The target is a cell surface protein from Ruminococcus.

Target sequence: MNELQDQRGVLKRYKDEKGVTEIFIPDNVGIIDEGAFCDCTNLVRILVPDTVQVISDTAFSGCENLKCIALPESTIRVGWYAFRGCRSLKDLTIPSTLKEIGKYAFAGCDCLSKVKVTHDDKVYEFNLRGELDNERWQKIRHSLSSIGKDIAS

Starting binder: MSLFKTEVTIPANRPSDVRNLPGIEVRRQDGNYVLTVTLASEELAERFARMGAHIDDIEMAIELAKDYIARGERGEYSSAALVRRWNNQ

In silico complex, binder last:
């Protein structure tokens, strides 16, 4: 079992291990650091705890067999290249409170045709007709920010 | 004010009209681009170099270099600094 070391809330590097296709990130991790899971081709599923605020640049770059990941409500940033080359990724959930998606974060996610968005304890789905980038993300967030407001006014 | 230089090598997979910018120098060498970036801290330089291993497009690398220079101007040398900034907003 690879040690998922975090001295004060930062997971710096996971050592990929044959036969380990699913991992649970420890619930004391607030930051998944640059390259923490880069090229971890054995991983299929990664469980992210509700303490994680940042998915740093390249954090999951090259996780070519990663099929699903759900980011918790605490996550505010996905970095540049964070999921570049995750060509098997098809089940992505992100919170509407996510403030920023870095450039090329989902480049090469060829199976990613929709995204689930958690907003006010509900889940919404959006079809993607291209790369999920920050511009598209901000449009999704904007569309969600008006839900319920039109009813009350 | 201490400045830290780092180099990354990017494949020259396609022609690109790239130019030097403040803190960003580009030269060609042996069929590659060599990008030299001057950054505000050793931590930023180390993080940028680590990122460079995953970049295969010189224009993309320059965009990232500009972002890291801007991080330095804001004092954001690590992901923890970014979280603190956003938590204060």
């Amino acid at each position: 079992m690879n040690e998922l070391q975090d001295q004060r809330g930062v997971l710096k590097r996971y050592k990929d291990e044959k036969g380990v296709t699913e991992i649970f990130i420890p619930d004391n991790v607030g930051i998944i650091d640059e390259g923490a899971f880069c090229d971890c081709t054995n991983l299929v599923r990664i469980l992210v705890p509700d303490t994680v605020q940042v998915i740093s640049d390249t954090a999951f770059s090259g996780c070519e067999n990663l099929k699903c990941i759900a980011l918790p409500e605490s996550t505010i940033r996905v970095g540049w290249y964070a999921f570049r080359g995750c060509r098997s990724l098809k089940d992505l959930t992100i919170p509407s409170t996510l403030k920023e998606i870095g450039k090329y974060a989902f480049a090469g996610c060829d199976c990613l045709s929709k995204v689930k968005v958690t907003h006010d304890d509900k889940v919404y789905e959006f079809n993607l007709r291209g790369e999920l980038d920050n511009e598209r993300w901000q449009k999704i967030r904007h569309s969600l920010s008006s839900i319920g407001k039109d009813i009350a006014s | 004010m201490s400045l830290f230089k780092t180099e990354v090598t990017i494949p020259a997979n396609r022609p690109s009209d790239v130019r030097n910018l403040p803190g960003i120098e580009v030269r060609r060498q042996d069929g590659n681009y060599v990008l030299t970036v001057t950054l505000a801290s050793e931590e930023l330089a180390e993080r940028f170099a680590r990122m460079g291993a995953h970049i295969d497009d010189i224009e993309m690398a320059i965009e990232l270099a500009k972002d890291y220079i801007a991080r330095g101007e804001r004092g954001e040398y690590s992901s923890a600094a970014l979280v603190r900034r956003w938590n204060n907003q």

All structures and outcomes here are computed rather than measured, so every effect on binding is a prediction.

We begin with R71H, in the binder's second helix, which is predicted to impair binding. Arg71 forms a salt bridge with the target's Asp57, despite lying near the target's positive Arg77. Histidine is shorter and mostly uncharged, so it probably cannot supply that bridge, though this candidate yields no reliable pose to inspect. The starting design remains the parent, the best so far on which each change is made.

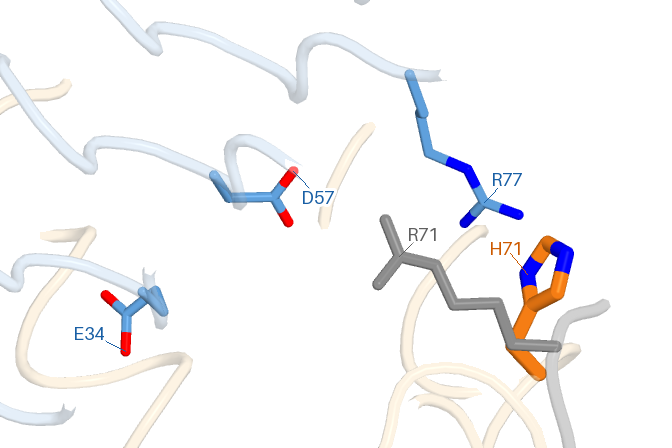
R71H is shown with target Glu34, Asp57 and Arg77, with the old side chain gray, the new one orange and target residues blue. Throughout, dashed lines are the polar contacts of just the one model drawn; the description keeps to bonds found in a majority of the models.

Next comes R47K/E63V, in the first and second helices, and predicted binding is essentially unchanged. Lys47 preserves arginine's salt bridges to target Asp33 and Glu34. Val63 gives up the bridge to target Lys103 but still rests against Trp80. The pair is tolerated, but we keep the parent.

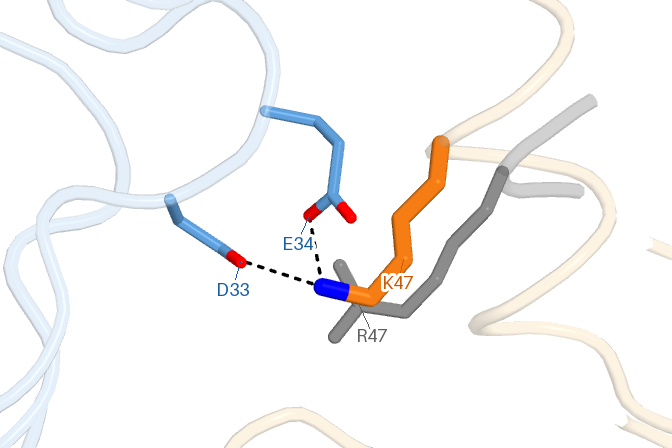
R47K is shown beside target Asp33 and Glu34.

N20S, in a binder loop, performs about like the parent in silico. Neither asparagine nor serine touches the target consistently here, which probably explains the indifference. The change is not kept.

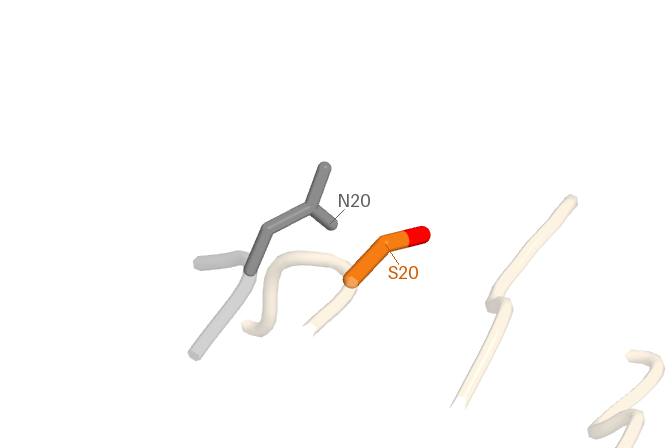
N20S is shown with no target residue near enough to draw.

With E63W, in the second helix, the predicted effect is negative. Glu63 lies against target Trp80 and pairs with Lys103, and tryptophan removes its charge while adding bulk. The modelled complex is too uncertain to reveal the cause, and charge alone is a doubtful explanation, since the candidate carrying valine was tolerated. Glu63 stays.

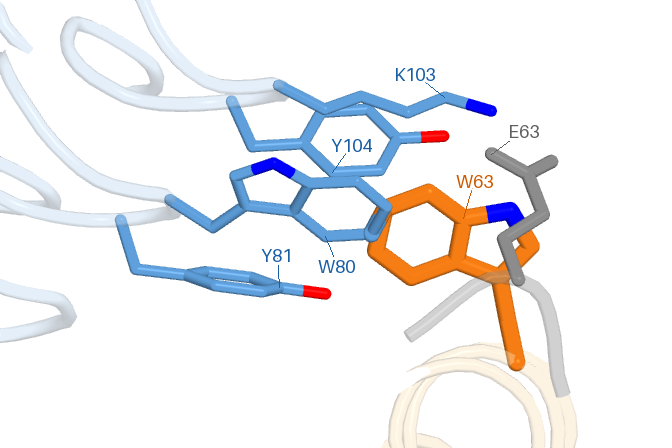
E63W is shown among target Trp80, Tyr81, Lys103 and Tyr104.

R50E/I55V alters the first helix and the loop after it, and this candidate is less likely to bind, by the model. In the parent, Arg50 forms a salt bridge with target Glu34, and Ile55 touches target Tyr81. The candidate cannot be placed with confidence, but a glutamate facing Glu34 would plausibly turn attraction into repulsion. We keep neither change.

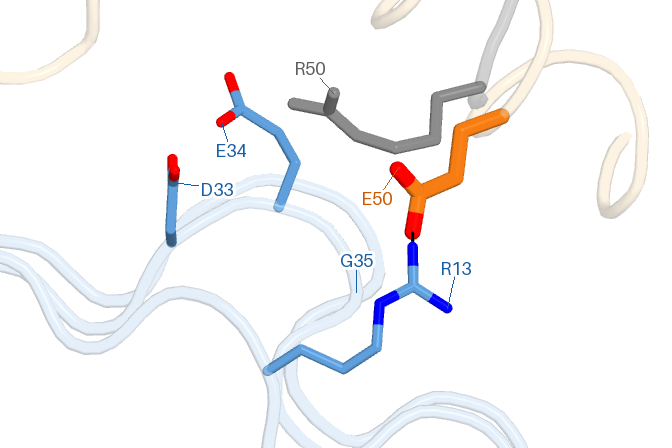
R50E is shown with target Arg13, Asp33, Glu34 and Gly35.

Now take I55V alone, which is predicted to be tolerated, with no gain. Valine is a carbon smaller than isoleucine and still reaches target Tyr81. That points to R50E as the harmful part of the previous pair. The parent stands.

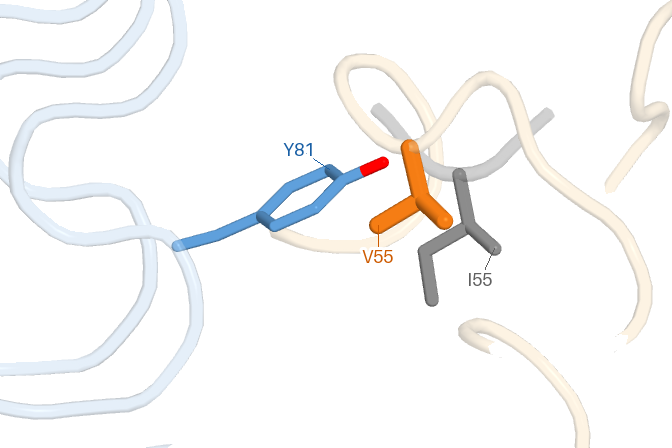
I55V is shown next to target Tyr81.

W86L, in the third helix, outperforms the parent in silico. Leucine keeps tryptophan's packing against target Ile76, Arg77 and Glu100, and a backbone hydrogen bond to target Lys99 appears. The smaller side chain may let this end of the helix settle better, even though binder Val83 loses touch with target Val54 and binder Arg85 approaches the like-charged Arg77. This candidate becomes the parent.

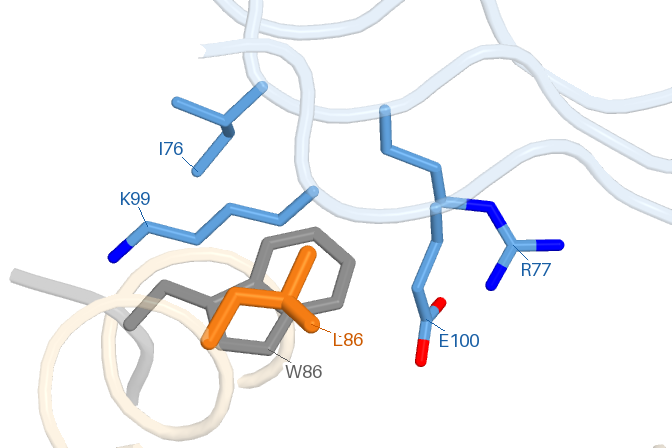
W86L is shown with target Ile76, Arg77, Lys99 and Glu100.

D67E, in the second helix, is predicted to improve binding. Both acids lie against target Trp80, and glutamate's extra methylene may fit the broad ring better. Elsewhere, the binder's own Asp57 gains a salt bridge to target Arg84, so the benefit could be partly indirect. We carry D67E forward with W86L.

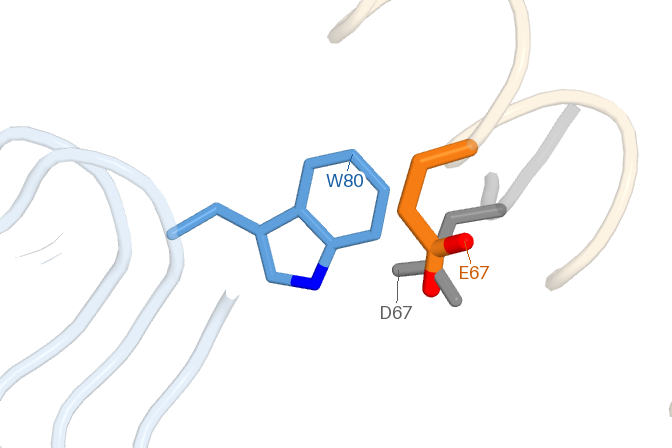
D67E is shown beside target Trp80.

For R50K, in the first helix, the predicted effect is neutral. In this parent, Arg50 bridges to target Asp33 and Glu34 while sitting near the positive Lys12. Lysine keeps the Asp33 bridge, leans on Glu34, and hydrogen bonds to the target backbone at Lys12 and Glu34. Either positive residue seems to suit this acidic patch, and Arg50 stays.

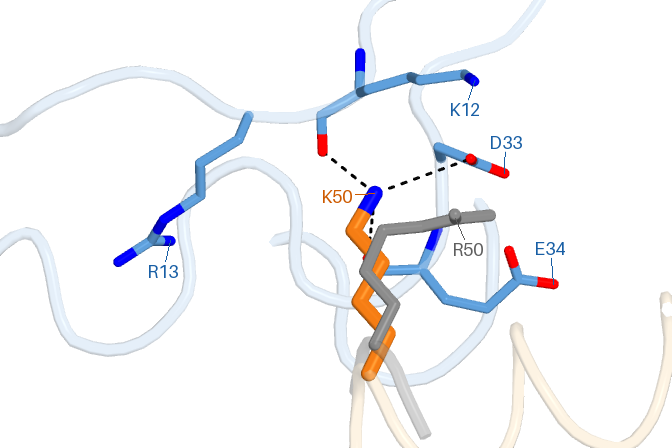
R50K is shown with target Lys12, Arg13, Asp33 and Glu34.

M51A/I55L, in the first helix and the following loop, is predicted to be advantageous. Met51 lies against target Glu34 and Thr58, whereas Ala51 keeps the Glu34 contact and makes a backbone hydrogen bond to Thr58. Leu55 meets target Tyr81, which Ile55 no longer touches steadily in this parent.

Nearby, binder Met60 gains a backbone hydrogen bond to Tyr81 and binder Glu63 regains its bridge to target Lys103, although the bridge from binder Asp57 is among the contacts lost. A small residue at 51 may allow a closer approach, but we cannot divide the credit between the changes. Both join the parent.

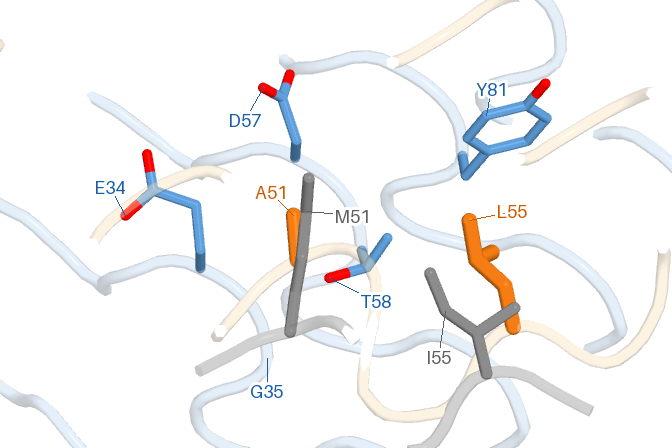
M51A/I55L is shown with target Glu34, Gly35, Asp57, Thr58 and Tyr81.

H54A/R71W, in that loop and the second helix, underperforms in silico. Ala54 retains histidine's contact with target Cys38 and also touches Thr58. Trp71 loses the salt bridge to target Asp57 and only grazes Arg77. The bond from binder Ala51 to Thr58 goes too, as does the bridge from binder Arg85 to target Glu100. Position 71 is the likelier culprit, though the pair cannot establish that. Both changes are dropped.

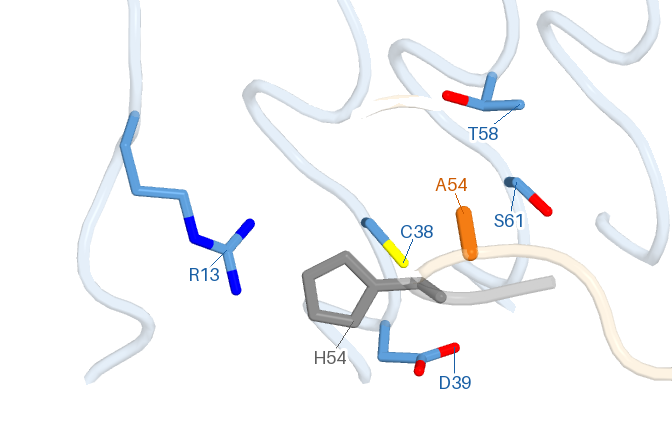
H54A is shown with target Arg13, Cys38, Asp39, Thr58 and Ser61.

R71Y, on its own, is predicted to be damaging. Tyrosine hydrogen bonds to target Arg77, replacing a close approach of like charges, but it forfeits the bridge to target Asp57, and binder Ala51 again loses its backbone bond. Taken with the histidine and tryptophan candidates, this suggests that the salt bridge outweighs the nearby repulsion. We retain Arg71.

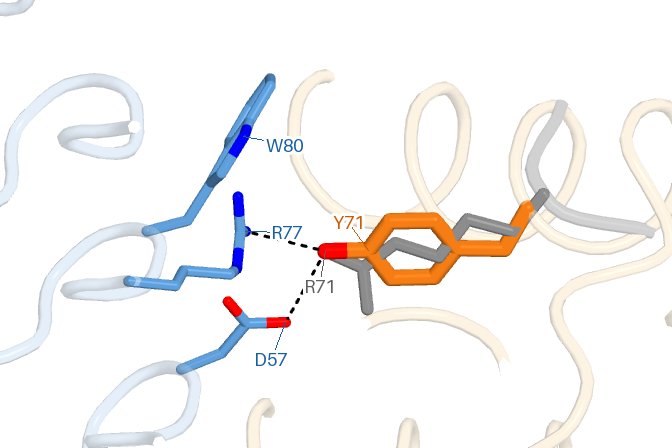
R71Y is shown with target Asp57, Arg77 and Trp80.

Back in the first helix, A51R is predicted to impair binding severely. Arginine adds a salt bridge to target Glu34 and hydrogen bonds with the Glu34 backbone and Thr58, so its own contacts do not explain the result. However, binder Arg50 stops packing against Glu34, and binder Tyr68 against target Asp57. A long side chain in alanine's place may crowd its neighbors. Ala51 stays.

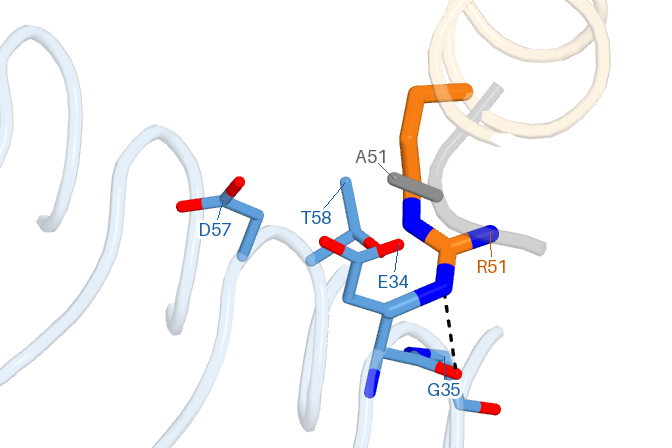
A51R is shown with target Glu34, Gly35, Asp57 and Thr58.

With M60D/Y68K, both in the second helix, the candidate is far less likely to bind, by the model. Asp60 still touches target Tyr81, adds a hydrogen bond to it, and trades methionine's packing against target Arg84 for a salt bridge. Lys68 exchanges tyrosine's hydrogen bond and packing at target Asp57 for bridges to Glu34 and Asp57. Binder Ala51 also loses its backbone bond.

Charged groups pay a price for shedding water, and the new bridges may not repay it or replace the lost packing. We cannot say which change costs more, and neither is kept.

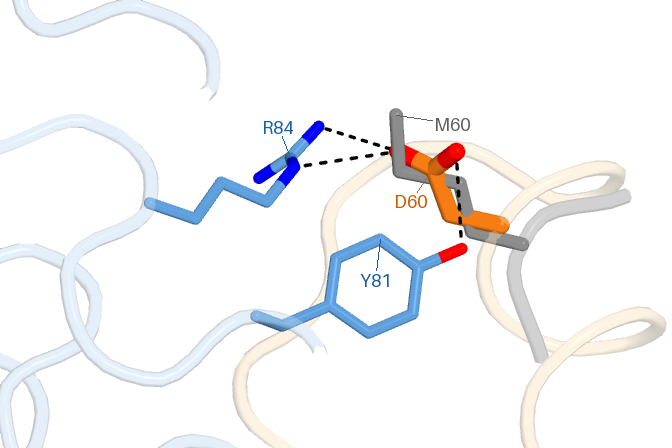
M60D is shown with target Tyr81 and Arg84.

A70E, also in the second helix, leaves predicted binding about where it was. Neither residue makes lasting contact with the target, so the new charge probably stays in solvent. The parent is unchanged.

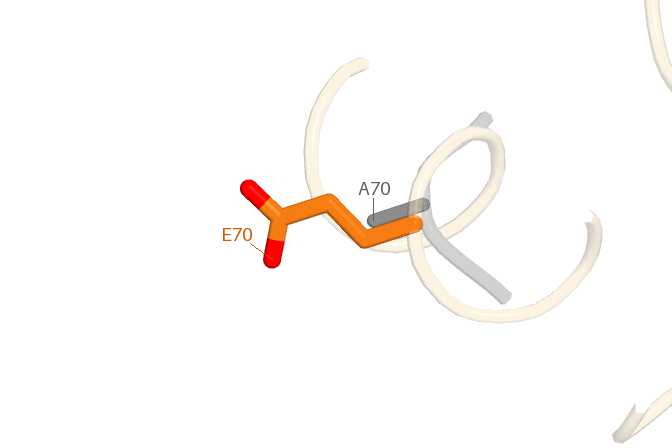
A70E is shown with no target residue within drawing range.

E63W now returns on the current parent, and it is predicted to be tolerated, without benefit. The salt bridge to target Lys103 disappears, and tryptophan merely brushes target Trp80, Tyr81 and Lys103. The same change underperformed on the starting design, so its effect appears to depend on the surrounding interface. We keep Glu63.

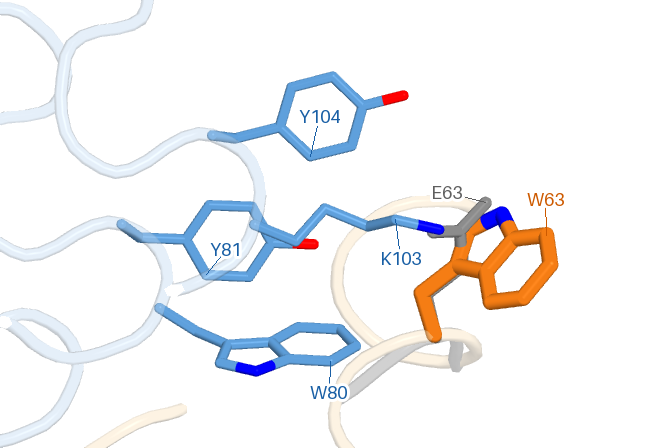
E63W is shown with target Trp80, Tyr81, Lys103 and Tyr104.

The best design overall carries M51A/I55L/D67E/W86L. It far outperforms the starting binder in silico, and its interface is modelled with confidence.

Final binder: MSLFKTEVTIPANRPSDVRNLPGIEVRRQDGNYVLTVTLASEELAERFARAGAHLDDIEMAIELAKEYIARGERGEYSSAALVRRLNNQ

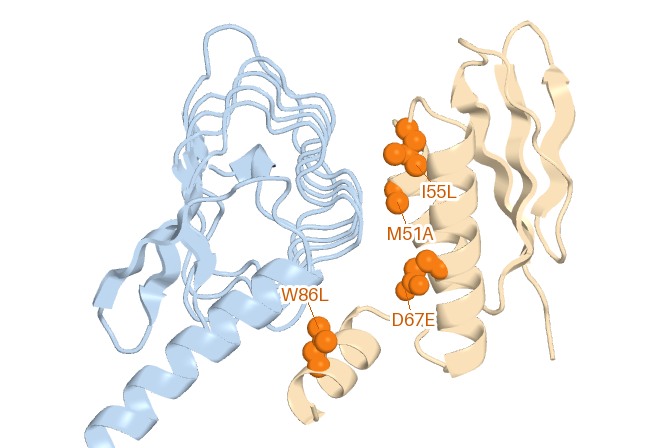
The whole final complex shows the target in pale blue and the binder in pale orange, with the side chains of M51A/I55L/D67E/W86L as orange spheres.

So what does this target want from a binder? Along the first helix, the predictions favor positive side chains at 47 and 50, either arginine or lysine, facing target Asp33 and Glu34. They favor a small alanine at 51 together with leucine at 55, against target Tyr81. In the second helix, the favored design covers target Trp80 and Tyr81 with Met60, Leu64 and Glu67, and engages target Asp57 with Tyr68 and Arg71. In the third, leucine is preferred to tryptophan at 86, beside target Ile76, Arg77 and Glu100.

Binder positions 20 and 70 accept the changes tried, while tolerance at 63 depends on context. The predictions argue against an acid at 50, a long charged residue at 51, a ring in place of Arg71, and charges at 60 and 68 together. Extra salt bridges are no guarantee of better predicted binding, especially when they come at the expense of packing.